# Changing a minibinder against a Chitinophagaceae lipocalin-like protein

The target is a lipocalin-like protein from Chitinophagaceae.

Target sequence: MFLRISLYAVLLFTAVSCKRESVSNNNTEALSGTWRINYYWDQKDETSNFAAYNFMFNSGGVLMAHGSSGSTITGTWSETTTKFTINFGSDPILSDLNGEWMKTERTGTVLKLKDDNPSQDDQLHFIKN

Starting binder: LEEKLKEAYPGASDRSVRSALAVLRRLLAEAGLTEEEVEEELIEAARRSRGDPRSNREIVLDFARIVARVARRRRARQQ

Structure prediction before any mutation:
């Protein structure tokens, strides 16, 4: 067995092995329509704090909140098999919705979320208009 | 500061504390204050809420009151 043959085999294996590292998750596909919050529990019922907002979960992870006064606030969203993540940054009201939520129900018209810590009972429910 | 606030607000979710801190950083920037200038009062206010779990909304209101108070005190010393 020639040392040169073993050296070539090691180099070839290393070069071939590295090309499988590409992972792309560029598919935050829009949810259709507009959505409203119909329940938010955070130590108490805080649902009414969000009664003025409609939400659009747009493609590319763009989350829009339209206030009844005509205001528009932009955040981000993303989704995995088990999680739904919302981020309105430092918005003085909508930042209350920030989190990596566990999905408890997910249909074409219902999105129910809970805090992913099982000792917490925070819940956030959206329903399609 | 985050860990101290999580300990001082018993029952508040980590999610709520992190979200409230995002608002705090915005309030501090607008007021020209640092976290060091408000930390002691933030922790004291959290400890006074002991036994009464706070929502994210209530935590943010505490932060806003404290930042406003510290900012007023600093302006008074500068005049």

Every structure and outcome described here is a prediction, and none rests on a laboratory measurement.

## R15F+S19Q

R15, in the binder's second helix, forms salt bridges with target D42, D115 and D122, hydrogen-bonds to Y40 and the backbone of D96 and N98, and lies against W101. Binder S19, a turn away, hydrogen-bonds to the target's S95 backbone.

The mutant ranks far worse than the start. The model cannot place it reliably. Phenylalanine's lack of charge is a plausible cause, though Q19 may contribute.

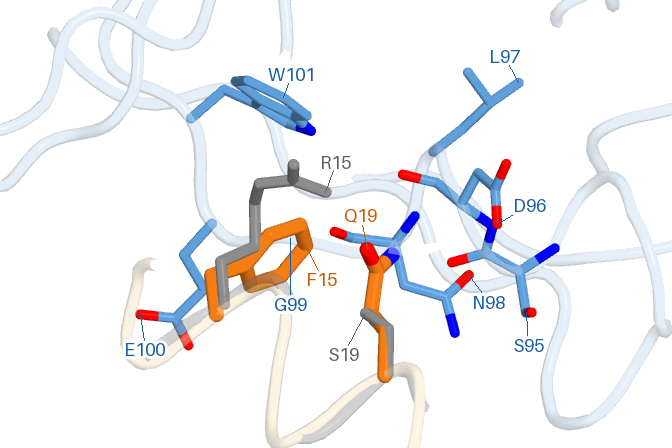
R15F+S19Q overlaid on the earlier pose near target S95, D96 and W101, with old side chains gray, new ones orange and target residues blue. Here and below, any dashes link polar atoms that lie close in one sampled model; the discussion ignores those that don't recur across predictions.

## G11E+R15K

Binder G11, in a loop, hydrogen-bonds through its backbone to target Q43. It becomes glutamate, while lysine replaces R15 among the target's aspartates.

Predicted binding is much worse, and no dependable pose emerges. Lysine keeps the charge but probably cannot reproduce arginine's spread of hydrogen bonds. The loop may also need glycine's flexibility.

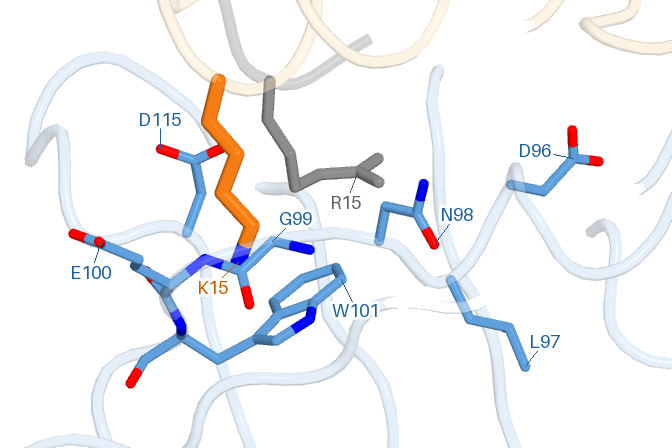
R15K overlaid on the earlier pose near target D96, W101 and D115.

## V23S+S55H

In the binder, V23 of the second helix rests on target S90 and P92, while loop residue S55 touches target D42 and hydrogen-bonds to E46.

By the model, this mutant is far less likely to bind. Its placement is uncertain, but serine may give up a nonpolar contact and histidine may crowd the loop.

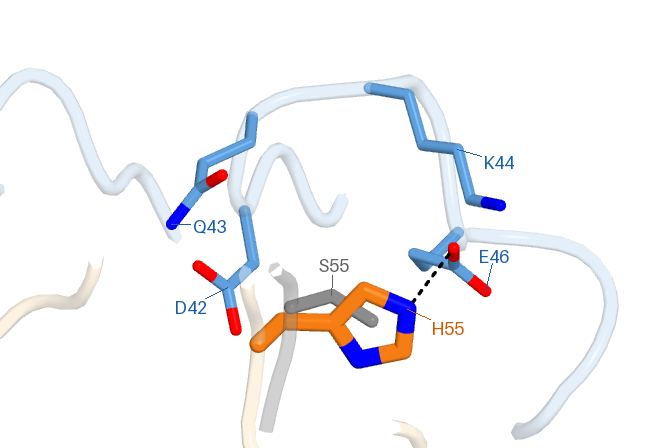
S55H beside target D42, Q43, K44 and E46.

## R15H+S19T

Histidine replaces binder R15 at the target's aspartate cluster, and threonine adds a methyl group where S19 meets the target's S95 backbone.

The pair is computed to be highly unfavorable, with no trustworthy pose. Histidine, short and mostly neutral, probably cannot span the aspartates; threonine's own effect is unknown.

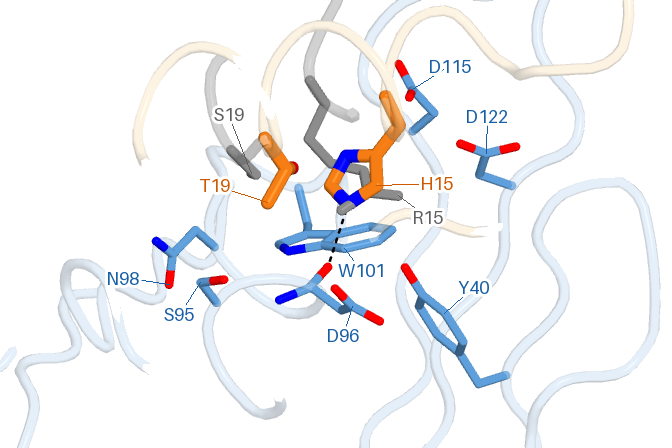
R15H+S19T among target Y40, S95, W101, D115 and D122.

## S19N+N56H

Binder S19, the partner of target S95, changes together with N56 in the fourth helix, which touches target D96 and makes a backbone hydrogen bond to D42.

The modelled interaction gets stronger, making this the best design so far, and both changes carry forward. N19 hydrogen-bonds to the backbone of target N98 as well as S95. H56 keeps the bond to target D42 and adds others to S95 and D96. These additions may outweigh the loss of binder R15's salt bridge to target D42, though neither change can be credited alone.

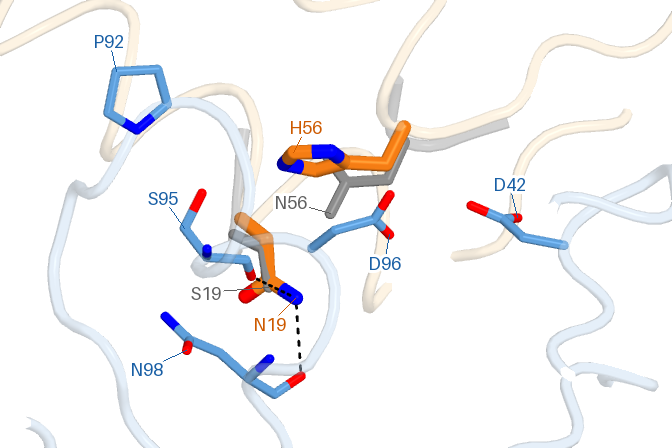
S19N+N56H with target D42, S95, D96 and N98.

## D14E

Binder D14, early in the second helix, now makes a backbone hydrogen bond to target Q120. Glutamate keeps its charge on a longer side chain.

This mutant ranks better and becomes the best design so far. E14 only grazes target N117 and Q120, so the contacts do not explain the gain. Glutamate's greater preference for helices is one possibility.

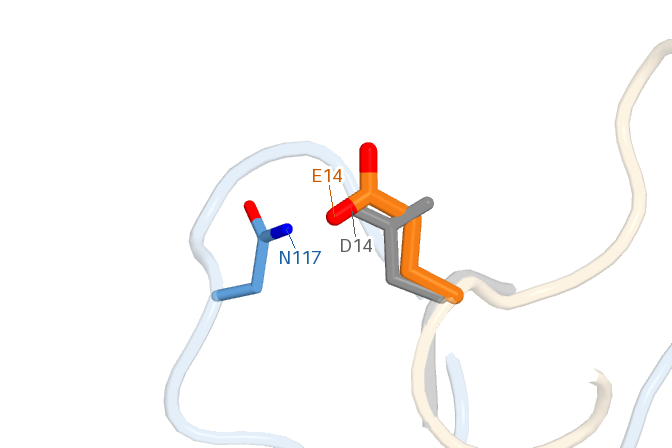
D14E near target N117.

## H56R+E58R

Both changes put arginine in the binder's fourth helix, where H56 hydrogen-bonds to target S95 and D96 and E58 forms a salt bridge with target K44.

The mutant is predicted to bind far worse, and its position on the target is unresolved. R58 may repel the target lysine, and R56 may be too long for histidine's place.

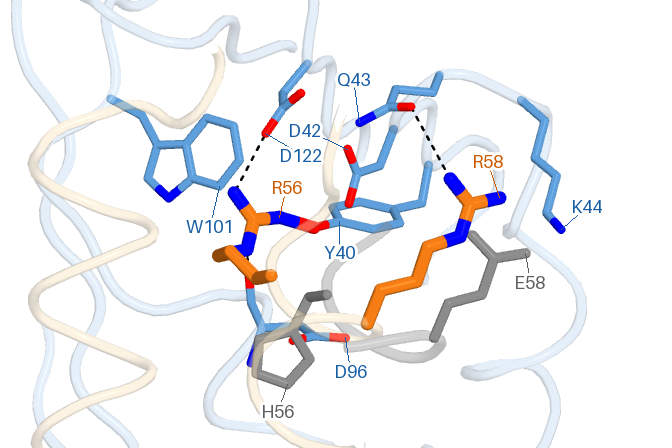
H56R+E58R near target D42, K44 and D96.

## R54M

Binder loop residue R54 holds its positive charge close to that of target K44. Methionine is also long but is uncharged.

The ranking is essentially unchanged, and R54 stays. M54 just brushes target Q43. Relief of repulsion may be offset by lost contacts: binder G11's hydrogen bond to target Q43 and binder D52's salt bridge to target K44.

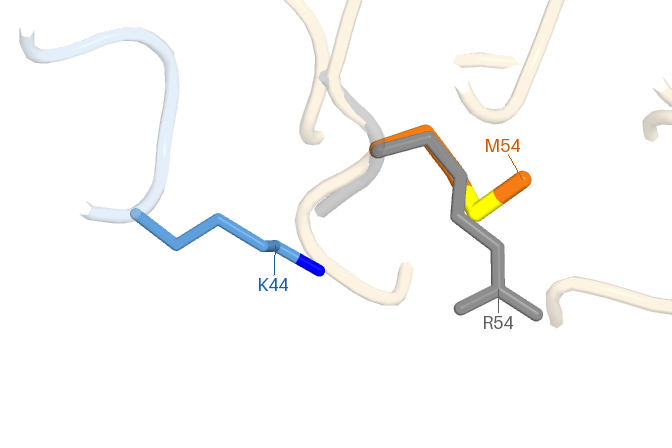
R54M beside target K44.

## R15M

Binder R15 changes alone. In the best design so far, it pairs with target D115 and D122, lies against W101, and hydrogen-bonds to Y40 and the backbone of D96 and N98.

The modelled interaction becomes much weaker. M15 rests against target W101 and D115 but makes none of the polar bonds. Packing alone appears insufficient, consistent with the earlier replacements here.

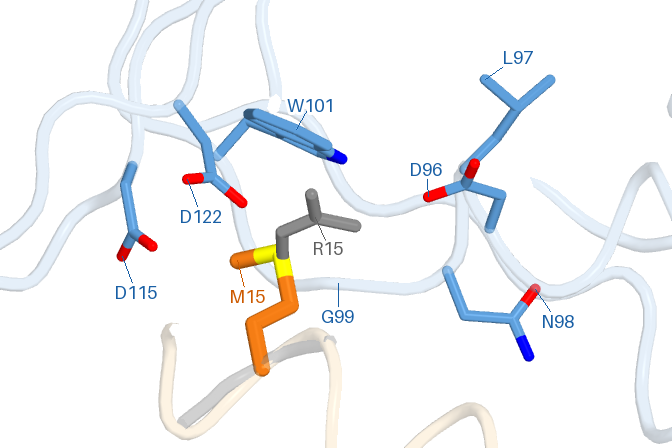
R15M among target D96, W101, D115 and D122.

## N19S+R54S

Binder N19, bonded to the backbone of target S95 and N98, returns to serine. R54, in the binder loop near target K44, also becomes serine.

Together they rank far worse. S19 touches target N98 without those hydrogen bonds, and S54 scarcely reaches Q43. Binder D52 and P53 also lose their bonds to target K44. Since R54M is neutral, suspicion falls on the shorter residue at 19, but serine may disturb the loop too.

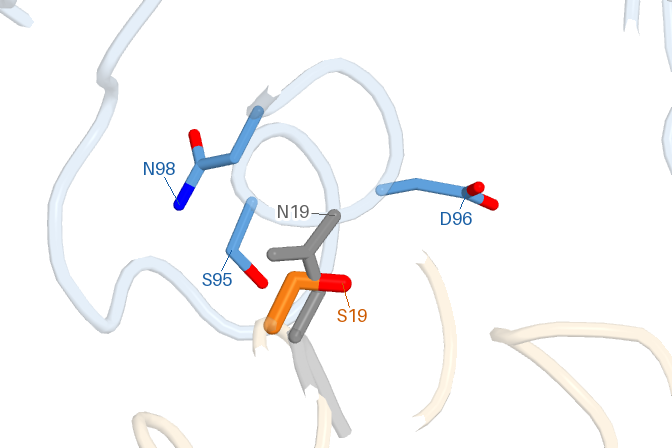
N19S beside target S95, D96 and N98.

## S13R+E14R

Binder S13, just before the second helix, hydrogen-bonds to target D122; its neighbor E14 skims target N117 and Q120.

The model finds this mutant less likely to bind. Neither arginine makes much contact, the serine's bond disappears, and binder H56 loses its hydrogen bond to target D96. Positive charge near the aspartates seems to help only when precisely placed.

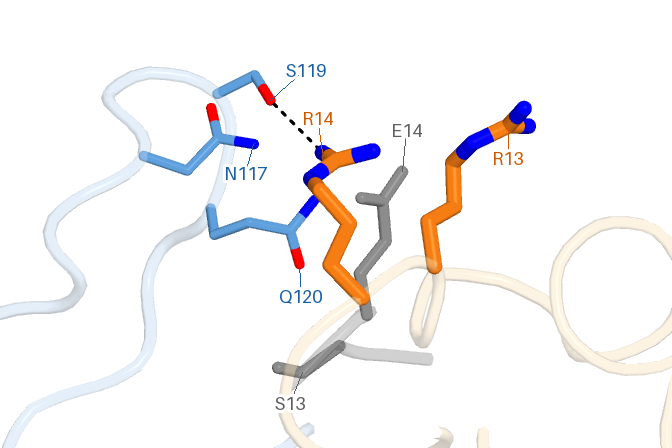
S13R+E14R near target N117, S119 and Q120, with the old binder overlaid on the new pose.

## S16Y+P53S

S16, in the binder's second helix, hydrogen-bonds to target D42. Binder loop residue P53 leans on target Q43 and bonds through its backbone to K44.

These changes are computed to be strongly unfavorable. Y16 lies against target D42 and Q43 without the hydrogen bond, while S53 hardly meets Q43 or K44. Tyrosine's bulk, a looser loop, or both could be responsible.

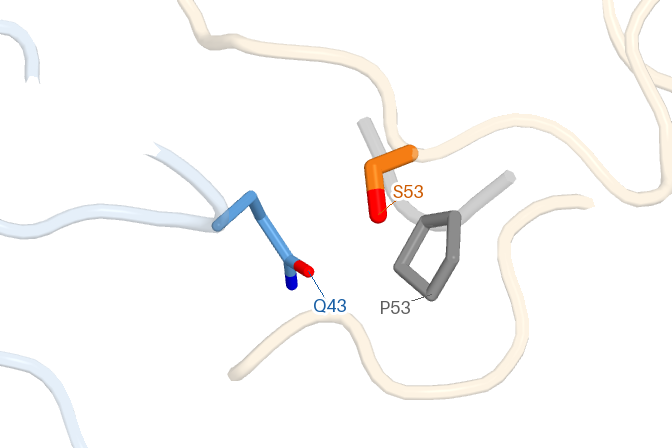
P53S beside target Q43.

## A12L+S13N

Both binder positions lie in the loop before the second helix. A12 lightly touches target Q43 and Q120, and S13 hydrogen-bonds to target D122.

Predicted binding falls sharply. Yet N13 hydrogen-bonds to both target Q120 and D122, while L12 makes little contact. Binder G11, D52 and P53 lose bonds to target Q43 or K44, suggesting that the larger residues shift the loops at a cost the new bonds cannot repay.

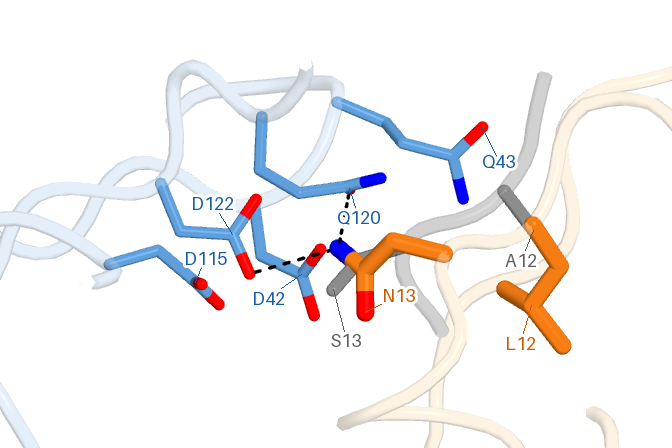
A12L+S13N near target Q43, Q120 and D122.

## E14P+S55F

Proline replaces binder E14, at the fringe of the interface near target N117 and Q120. Phenylalanine replaces binder S55, which sits against target D42 and hydrogen-bonds to E46.

The mutant ranks much worse and has no reliable pose. As with S55H, a ring may not fit where serine does; proline could also alter the start of the helix.

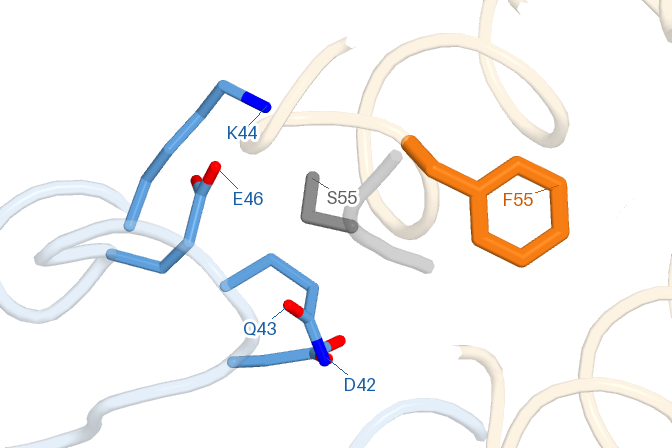
S55F overlaid on the earlier pose near target D42, K44 and E46.

## A22L+R54M

A22, in the binder's second helix, touches target S90. It grows to leucine, while methionine again replaces binder R54 near target K44.

The mutant is predicted to bind better and becomes the best design so far. L22 lies against target S90, M54 grazes Q43, and binder E14 gains a backbone hydrogen bond to target Q120. Because R54M alone is neutral, leucine probably supplies the gain, perhaps through fuller packing, although the changes may cooperate.

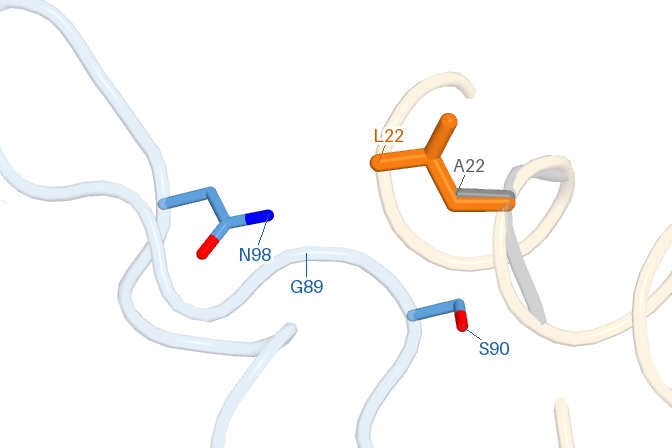
A22L beside target G89, S90 and N98.

## A8G+D52Q

Neither A8, in the binder's first helix, nor its loop residue D52 now has a persistent target contact.

The modelled interaction stays about the same, and the changes are not kept. G8 and Q52 likewise make no lasting contact, which probably explains the tolerance.

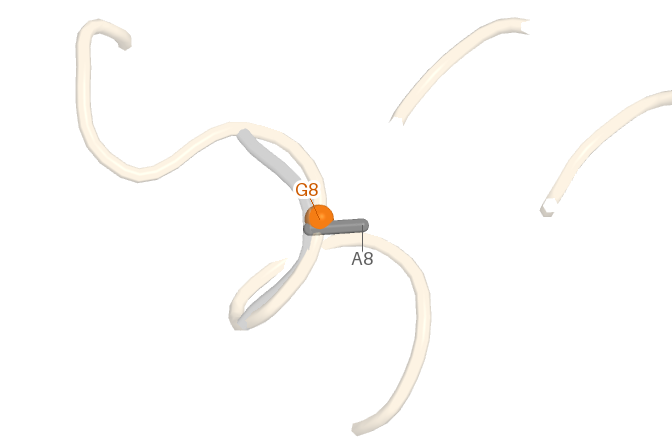
A8G, with no target residue near enough to show.

## The final design

The best design overall carries D14E+S19N+A22L+R54M+N56H. It ranks far better than the start, and its interface is predicted with confidence.

Final binder: LEEKLKEAYPGASERSVRNALLVLRRLLAEAGLTEEEVEEELIEAARRSRGDPMSHREIVLDFARIVARVARRRRARQQ

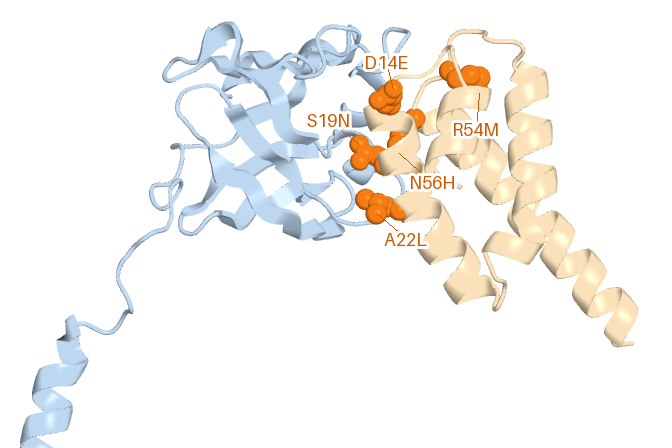
The final complex, with the target pale blue, the binder pale orange and the changed side chains as orange spheres.

## What the target wants from a binder

The predictions favor arginine at binder position 15, where it combines salt bridges to target D115 and D122 with hydrogen bonds and packing against W101. They also favor binder N19 and H56 together, whose polar side chains reach target S95, D96 and N98. Glutamate at 14 helps for uncertain reasons, and leucine at 22 appears to suit target S90.

Small hydrogen-bonding serines at binder positions 13, 16 and 55 seem worth keeping, as do P53 and the salt bridge from E58 to target K44, although this evidence comes from paired changes. Binder positions 8, 52 and 54 tolerate some variation. The predictions discourage replacing R15, even with lysine, putting bulky residues in place of those serines, and adding arginines that lack a well-placed partner.